The target is D,D-heptose 1,7-bisphosphate phosphatase from the Bacteroidota/Chlorobiota group.

Target sequence: MTRAVFLDRDGTINKEVNYLTRIEDLVIPEDVPPTLKRFKDLGFLNIIITNQSGIARGYLTTDALAEINSEIRRRLFGFYGQELIDAVYFSPFHPNGSIPEYKISSNCRKPGTGMIDRAVKEFDIDLSGSFLIGDSYSDMLCAQNAGVRSILLLAGHGQSAYKKCIEDNIQIDFFTEKISGSIMFIERKIKSDKFDKSHS

Starting nanobody: DVQLVESGGGLVQAGGSLRLSCAASGFTVSSTNMYWGRQAPGKGREWVSGIFPRDGKTAYASSVKGRFTISRDNAKNTLYLQMNNLKPEDTALYYCARLYTDPLWELNYWGQGTQVTVSS

Backbone model:
């Protein structure tokens, strides 16, 4: 079975701009490429799981989303000459959207686990050996619902997410200002996982 | 149906050249990210090069930069890898790959591969 790092896109891979719709607004923080490279070197799949309710709200099309994601992949590939993103899953749905075909409630949308469930089927993922990194309350609750270890980024929406998680008693396994701070936690957990496996 | 068929591999002496081809059907090579990857005996698969649709920019792994050139011929719907100054460590099964988009997900689709063997 394969292990994954599930990653929110906005506020995690790229800077949060509250509905990224244009490539010129795309900013990838400096520590993101080397961190994703380190996850690949450790044997993880890097899998984006992103709520894109802007599609349901009519702010962008699925074609425009694909162009933005292609540009993210291009920039990341350029750092090391390798693909750093193994897959992208997104939810265009929101019950309060304005576009009829996307105006629904869906388990695909975080905190529902539909995107993780699809990735598990596609890649035969060991969730117990995996992680979810995000900056929002819905990311942390999604990780809890899926039984995946959670890492909260405190940049972007992370400060307010932290407060709400504490209020609602939602588990956070680690938190850090920048995604690069997650490397030490993941490395420690890999060590711990190997120890437990050798004593079973 | 989407297909990627690699060809042009073979046996070549160190310092030599080969051009690999990847004939695509079921999609347009210029419309999506296209890649070359390789897998040497006893090693994991590694990325070699990419070419991207918006601006046609290319990128290369450091081990091949300056020696390999990725390109595409849109009229023939074909991706190429020109490999010059080949070294024994370039011996591998070479795959082309495309970024595949389905309604709710994106992931890479790989071809069957073509063998390149570089003798010293």
């Amino acid at each position: 079975m394969t292990r994954a790092v599930f990653l929110d896109r906005d506020g995690t891979i790229n800077k949060e701009v509250n509905y990224l719709t244009r490539i010129e607004d795309l900013v990838i923080p400096e520590d993101v490429p080397p961190t994703l490279k380190r996850f690949k070197d450790l044997g993880f799949l890097n899998i984006i799981i992103t709520n894109q309710s802007g599609i349901a709200r009519g702010y962008l099309t699925t074609d425009a989303l694909a162009e933005i994601n292609s540009e993210i992949r291009r920039r990341l590939f350029g750092f090391y000459g390798q693909e750093l993103i193994d897959a992208v899953y997104f939810s265009p749905f929101h019950p309060n959207g304005s576009i009829p075909e996307y105006k629904i409630s869906s388990n695909c949308r975080k905190p529902g686990t539909g995107m993780i469930d699809r990735a598990v089927k596609e890649f035969d993922i060991d969730l117990s050996g995996s992680f979810l990194i995000g900056d929002s309350y819905s990311d942390m609750l999604c990780a809890q619902n899926a039984g995946v270890r959670s890492i909260l980024l405190l940049a972007g929406h992370g400060q307010s997410a932290y407060k709400k998680c504490i209020e609602d008693n939602i588990q956070i396994d680690f938190f850090t200002e920048k995604i690069s701070g997650s490397i030490m936690f993941i490395e420690r957990k890999i060590k711990s996982d190997k120890f437990d496996k050798s004593h079973s | 149906d989407v297909q990627l068929v690699e060809s042009g591999g073979g046996l070549v002496q160190a310092g030599g050249s080969l051009r690999l081809s990847c004939a695509a059907s079921g999609f347009t090579v210029s419309s999506t990210n296209m890649y070359w990857g390789r897998q040497a005996p006893g090693k994991g698969r590694e990325w070699v090069s990419g070419i991207f649709p918006r601006d046609g920019k290319t990128a290369y792994a450091s081990s091949v930069k300056g020696r390999f050139t990725i390109s595409r011929d849109n009229a023939k719907n074909t991706l190429y890898l020109q490999m010059n100054n080949l070294k024994p460590e370039d011996t591998a099964l070479y795959y082309c790959a495309r970024l595949y988009t389905d309604p709710l997900w994106e992931l890479n689709y790989w071809g069957q591969g073509t063998q390149v063997t570089v003798s010293s």

Every structure and binding effect described here is a computational prediction, not a measurement.

The binder's G50, in CDR2, only grazes target F77. To ask something basic, what does G50L do to predicted affinity? It reduces it sharply, and the starting nanobody remains the working design. The variant has no reliable modelled placement, possibly because there is too little room here for leucine.

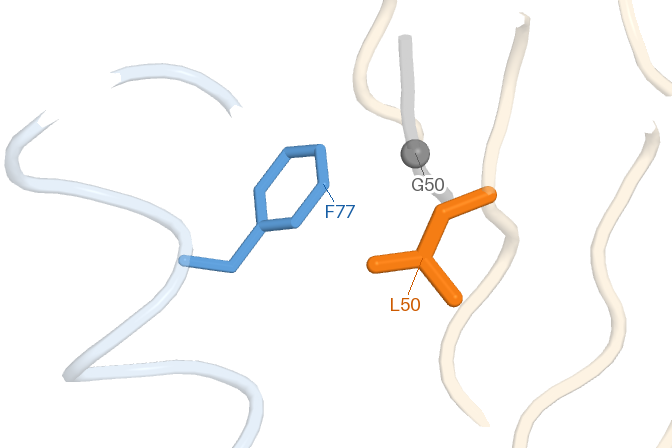
G50L beside target F77, with the old side chain gray, the new one orange and target residues blue. Here and below, any dashes link polar atoms that lie close in one sampled model; only those that persist from model to model count as bonds in the text.

Binder R54 rests on target I23 and pairs with E67. In CDR3, L104 bonds backbone to backbone with target F90 and lies against P92 and F93, while W105 covers target Y89 and R118. True or false: R54K, L104G and W105G together would cost some predicted binding? True, binding is lost. The pose becomes uncertain. Adjacent glycines may loosen the loop, though no substitution is tested alone.

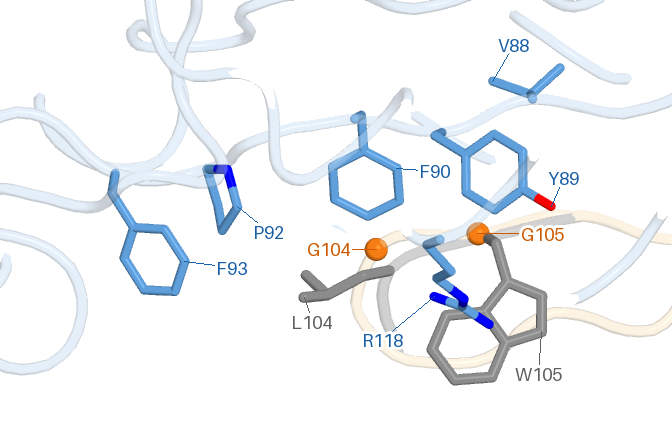
L104G and W105G with target V88, Y89, F90, P92, F93 and R118.

Binder N33 hydrogen-bonds to target S70, L104 lies on target P92 and F93, and E106 engages target R73 and the V88 backbone. What is the predicted binding outcome of N33K, L104T and E106Y? A large reduction. No convincing complex emerges. Losing the salt bridge to R73 is one plausible contributor.

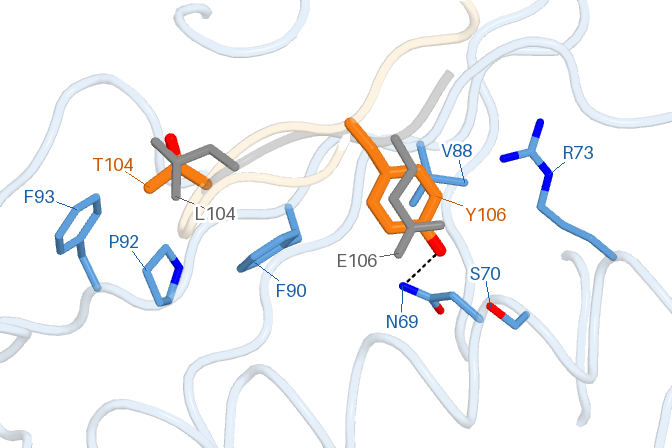
L104T and E106Y with target residues including R73, V88, F90 and F93.

Binder F52, in CDR2, sits against target R74 and F77. What does F52Q do to computed affinity? It lowers it greatly. The binder's position is left in doubt, probably because a polar amide poorly replaces a ring lying against another ring and an arginine's long side chain.

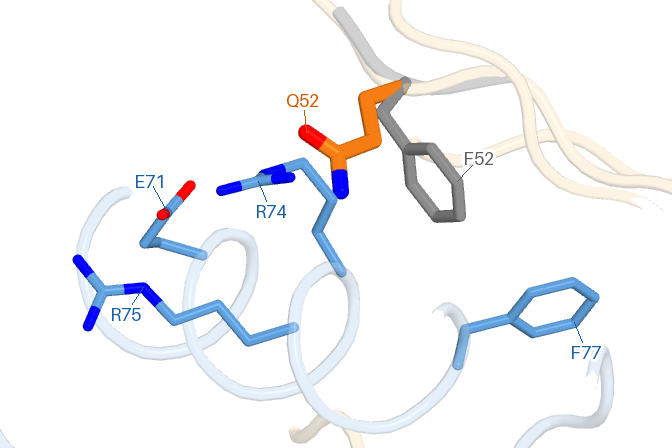
F52Q laid onto the earlier pose, with target E71, R74, R75 and F77.

Binder N108, in CDR3, brushes target R73, E83, I85 and D86. True or false: N108I would weaken predicted binding? False; it gains a great deal, and I108 enters the working design. Isoleucine only skims R73 and D86, while binder Y35 now nestles against target E83. These small changes hardly explain so large a gain, though a branched, nonpolar side chain may steady the loop.

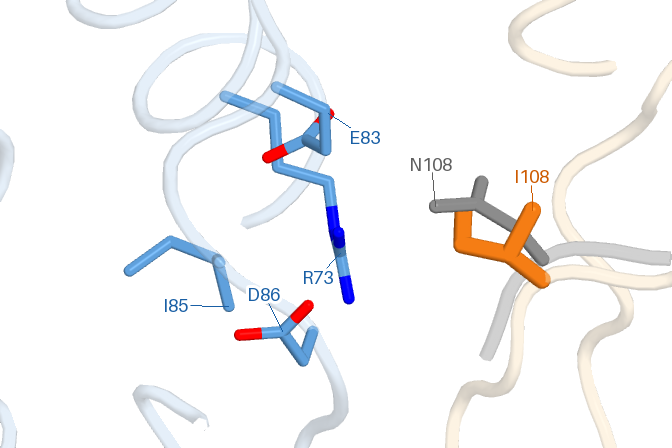
N108I with target R73, E83, I85 and D86.

Binder Y35, in CDR1, contacts target F77 and hydrogen-bonds to E83, while F52 meets target R74 and F77. How does predicted binding fare with Y35F and F52Y? It falls steeply. There is no dependable pose to inspect. Removing the hydroxyl at 35 presumably sacrifices the bond to E83, and adding one at 52 may crowd the site.

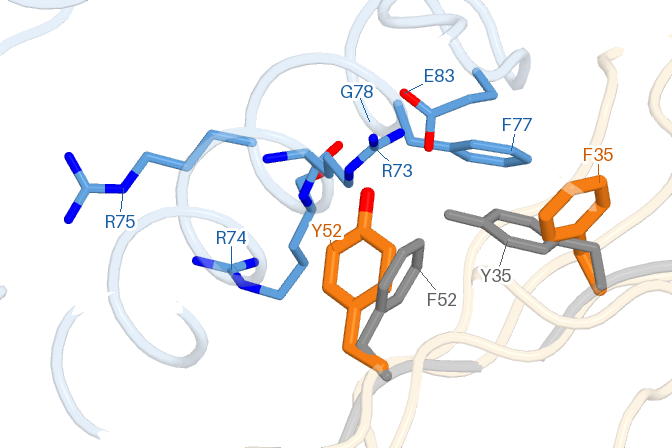
Y35F and F52Y laid onto the earlier pose, with target residues including R74, F77 and E83.

Binder F52 still leans on target R74 and F77, and L104 on target P92 and F93. What do F52W and L104K do to modelled affinity? They reduce it. Tryptophan keeps the old partners, reaches target R73 and hydrogen-bonds to the S70 backbone, and lysine preserves leucine's contacts. However, binder Y35 loses its packing against target E83. The larger ring may disturb its neighbours, or lysine's charge may suit the nonpolar patch poorly.

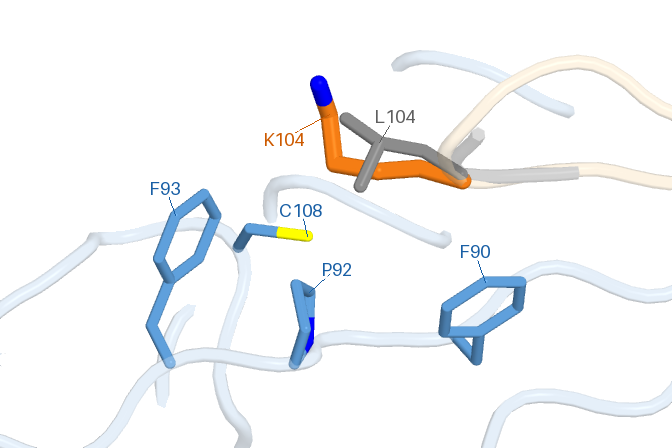
L104K with target F90, P92, F93 and C108.

Binder K57, in CDR2, touches target R74, bringing positive charges together, and W105 lies on target Y89 and R118. True or false: K57H with W105T would sacrifice some predicted binding? False; it improves, and both substitutions are carried forward. Histidine stays against R74, threonine keeps Y89 and hydrogen-bonds to R118, and binder L104 adds packing with target F90. Easing the repulsion with a mostly neutral histidine is a plausible reason, but either change could be responsible.

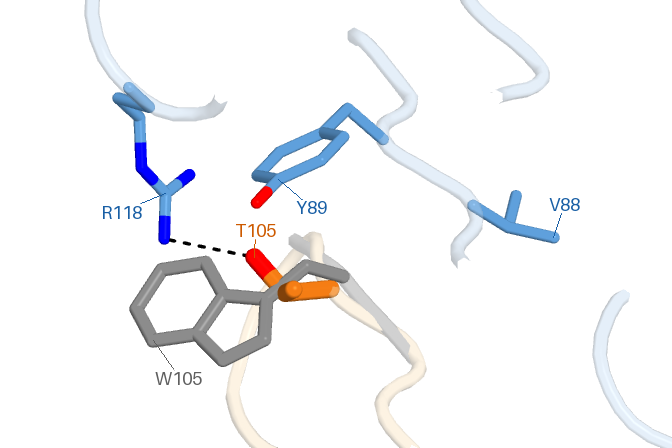
W105T with target V88, Y89 and R118.

Binder F52 contacts target R74 and F77, while I108 lightly meets target R73, E83 and D86. What is the computed binding outcome of F52D with I108H? A large reduction. The variant cannot be placed with confidence. As with glutamine, losing the ring at 52 is a likely cause, and histidine may also undo isoleucine's benefit.

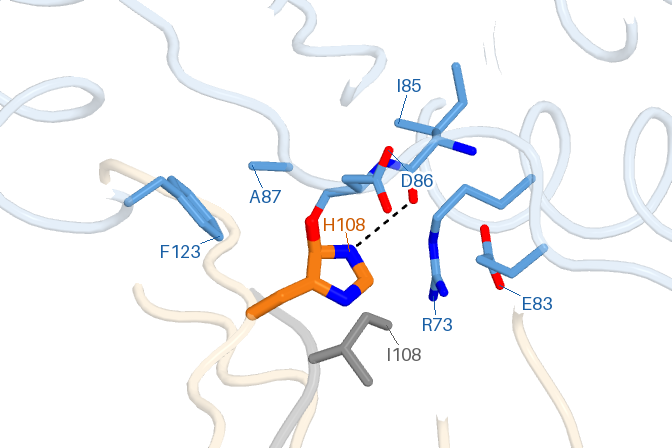
I108H with target R73, E83, I85, D86, A87 and F123.

Binder N33 bonds to target S70, L104 lies across target F90, P92 and F93, and T105 meets target Y89 and R118. What do N33D, L104G and T105G do to predicted affinity? They cut it severely. The pose is again unresolved. This round repeats the earlier glycine pair, which strengthens the suspicion of an overly flexible loop, although the new charge at 33 could also matter.

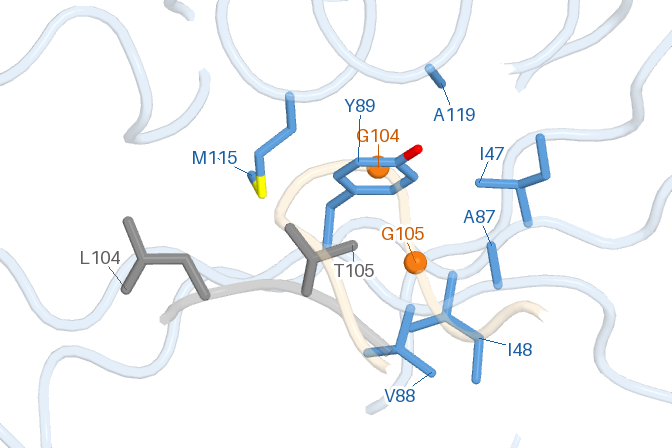
L104G and T105G laid onto the earlier pose, with target residues including A87, V88 and Y89.

Consider binder L104 alone, against target F90, P92 and F93. True or false: L104Y would cost predicted binding? False; binding is retained at about the same level, and the working design keeps leucine. Tyrosine makes the same contacts, including the backbone bond to F90, which suggests that this patch accepts a ring without rewarding it.

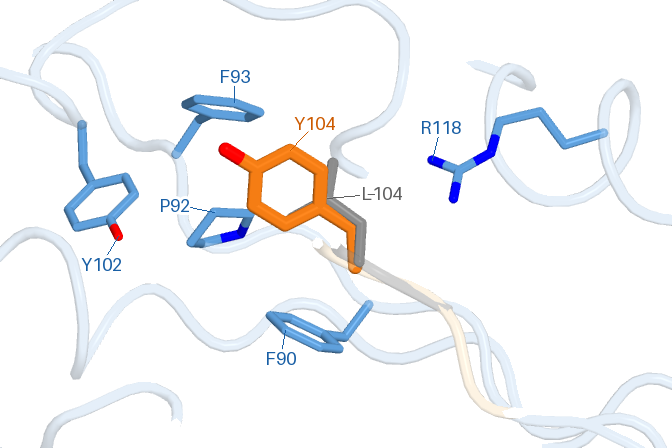
L104Y with target F90, P92, F93, Y102 and R118.

Binder E106 now bonds to target N69 as well as R73 and V88, L107 rests on target E122 and F123, and F52 on target R74 and F77. What happens to predicted binding with F52W, E106V and L107K? It drops sharply. Tryptophan again bonds to the target's S70 backbone, and lysine forms a salt bridge with E122 but leaves F123. Valine holds only V88, and binder Y35 and L104 lose packing with target E83 and F90, respectively. The new bonds apparently cannot repay these losses.

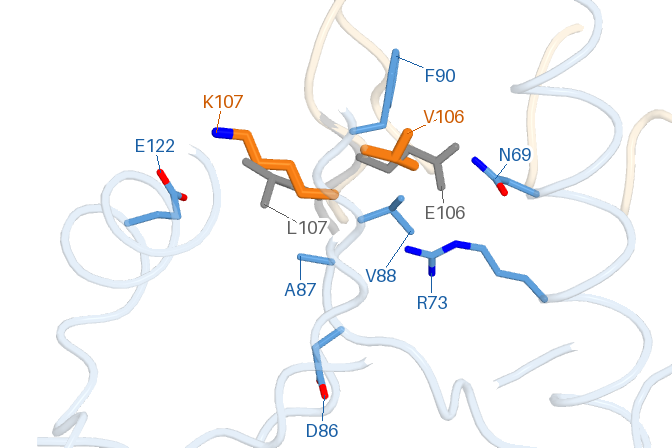
E106V and L107K with target residues including N69, R73, V88 and E122.

Binder H57 touches target R74, D102 in CDR3 just reaches target R118, and T105 contacts target Y89 and bonds to R118. What do H57F, D102G and T105A do to computed affinity? They raise it, and all three join the working design. Phenylalanine spans target R74 and G78, glycine grazes target F90, and alanine keeps Y89 without the R118 bond. Binder W47 and L104 lose packing with target F77 and F90, respectively. Broader contact at 57 or an easier turn at 102 might outweigh that, but the effects cannot be separated.

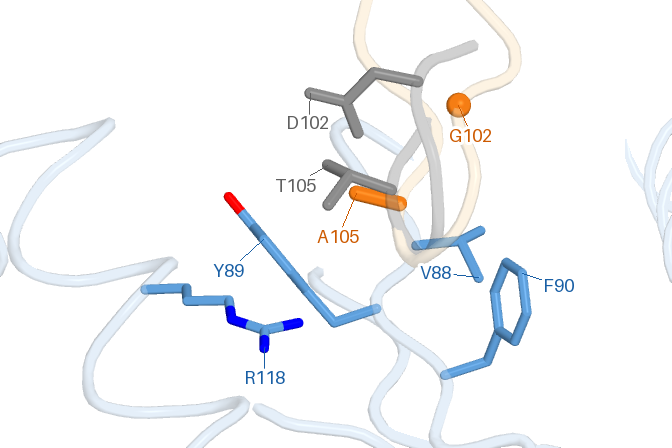
T105A and D102G with target V88, Y89, F90 and R118.

Binder A59, in CDR2, sits against target F77, while CDR3's L99 and T101 meet target R73 and A66, respectively. True or false: A59F, L99Y and T101D would weaken predicted binding? True, and by a wide margin. No trustworthy pose results. The added rings may overfill the interface, or aspartate may be unwelcome beside A66.

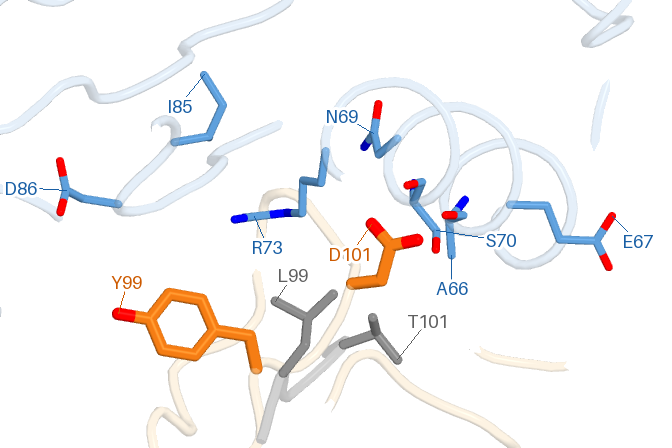
L99Y and T101D laid onto the earlier pose, with target residues including A66, E67 and R73.

Binder Y35 and A59 both touch target F77, and Y35 also bonds to target E83. What is the predicted binding outcome of Y35T with A59I? A large reduction. The binder's placement is uncertain. Threonine is probably too short to replace tyrosine's contacts, and isoleucine, like phenylalanine, may be too bulky at 59.

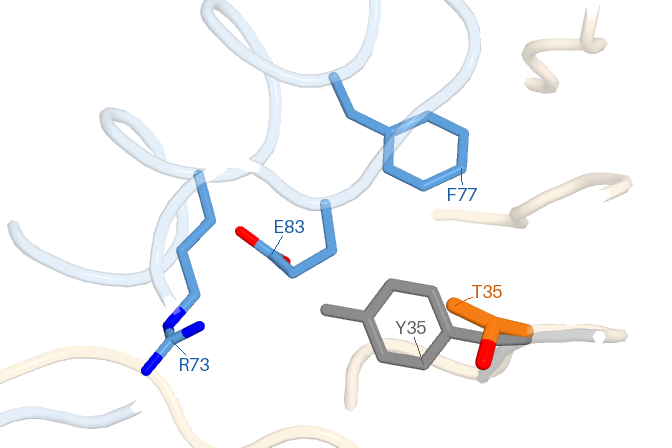
Y35T laid onto the earlier pose, with target R73, F77 and E83.

The best design overall carries K57F, D102G, W105A and N108I, and its predicted binding is far better than the starting nanobody's, with a confidently modelled interface.

Its sequence: DVQLVESGGGLVQAGGSLRLSCAASGFTVSSTNMYWGRQAPGKGREWVSGIFPRDGFTAYASSVKGRFTISRDNAKNTLYLQMNNLKPEDTALYYCARLYTGPLAELIYWGQGTQVTVSS

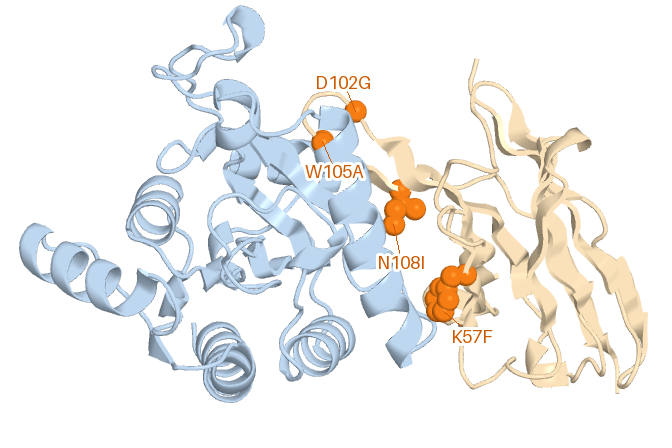
The whole final complex, with the target pale blue, the binder pale orange and side chains that differ from the start as orange spheres.

What, then, does this target want? Along its helix bearing S70, R74 and F77, the predictions favor phenylalanine at binder position 52, tyrosine at 35 to reach target E83, and small residues at 50 and probably 59. An uncharged ring at 57 appears to suit target R74 better than lysine does.

In CDR3, they favor backbone bonds from binder 104 and 106 to the target strand at F90 and V88. The preferred side chains are glutamate at 106 for target R73 and N69, leucine or tyrosine at 104, leucine at 107 and especially isoleucine at 108. Position 105 can be as small as alanine.

The predictions argue most directly against leucine at 50 and glutamine at 52. Combined substitutions also caution against other replacements at 52, paired glycines at 104 and 105, and giving up the polar contacts of 35 and 106.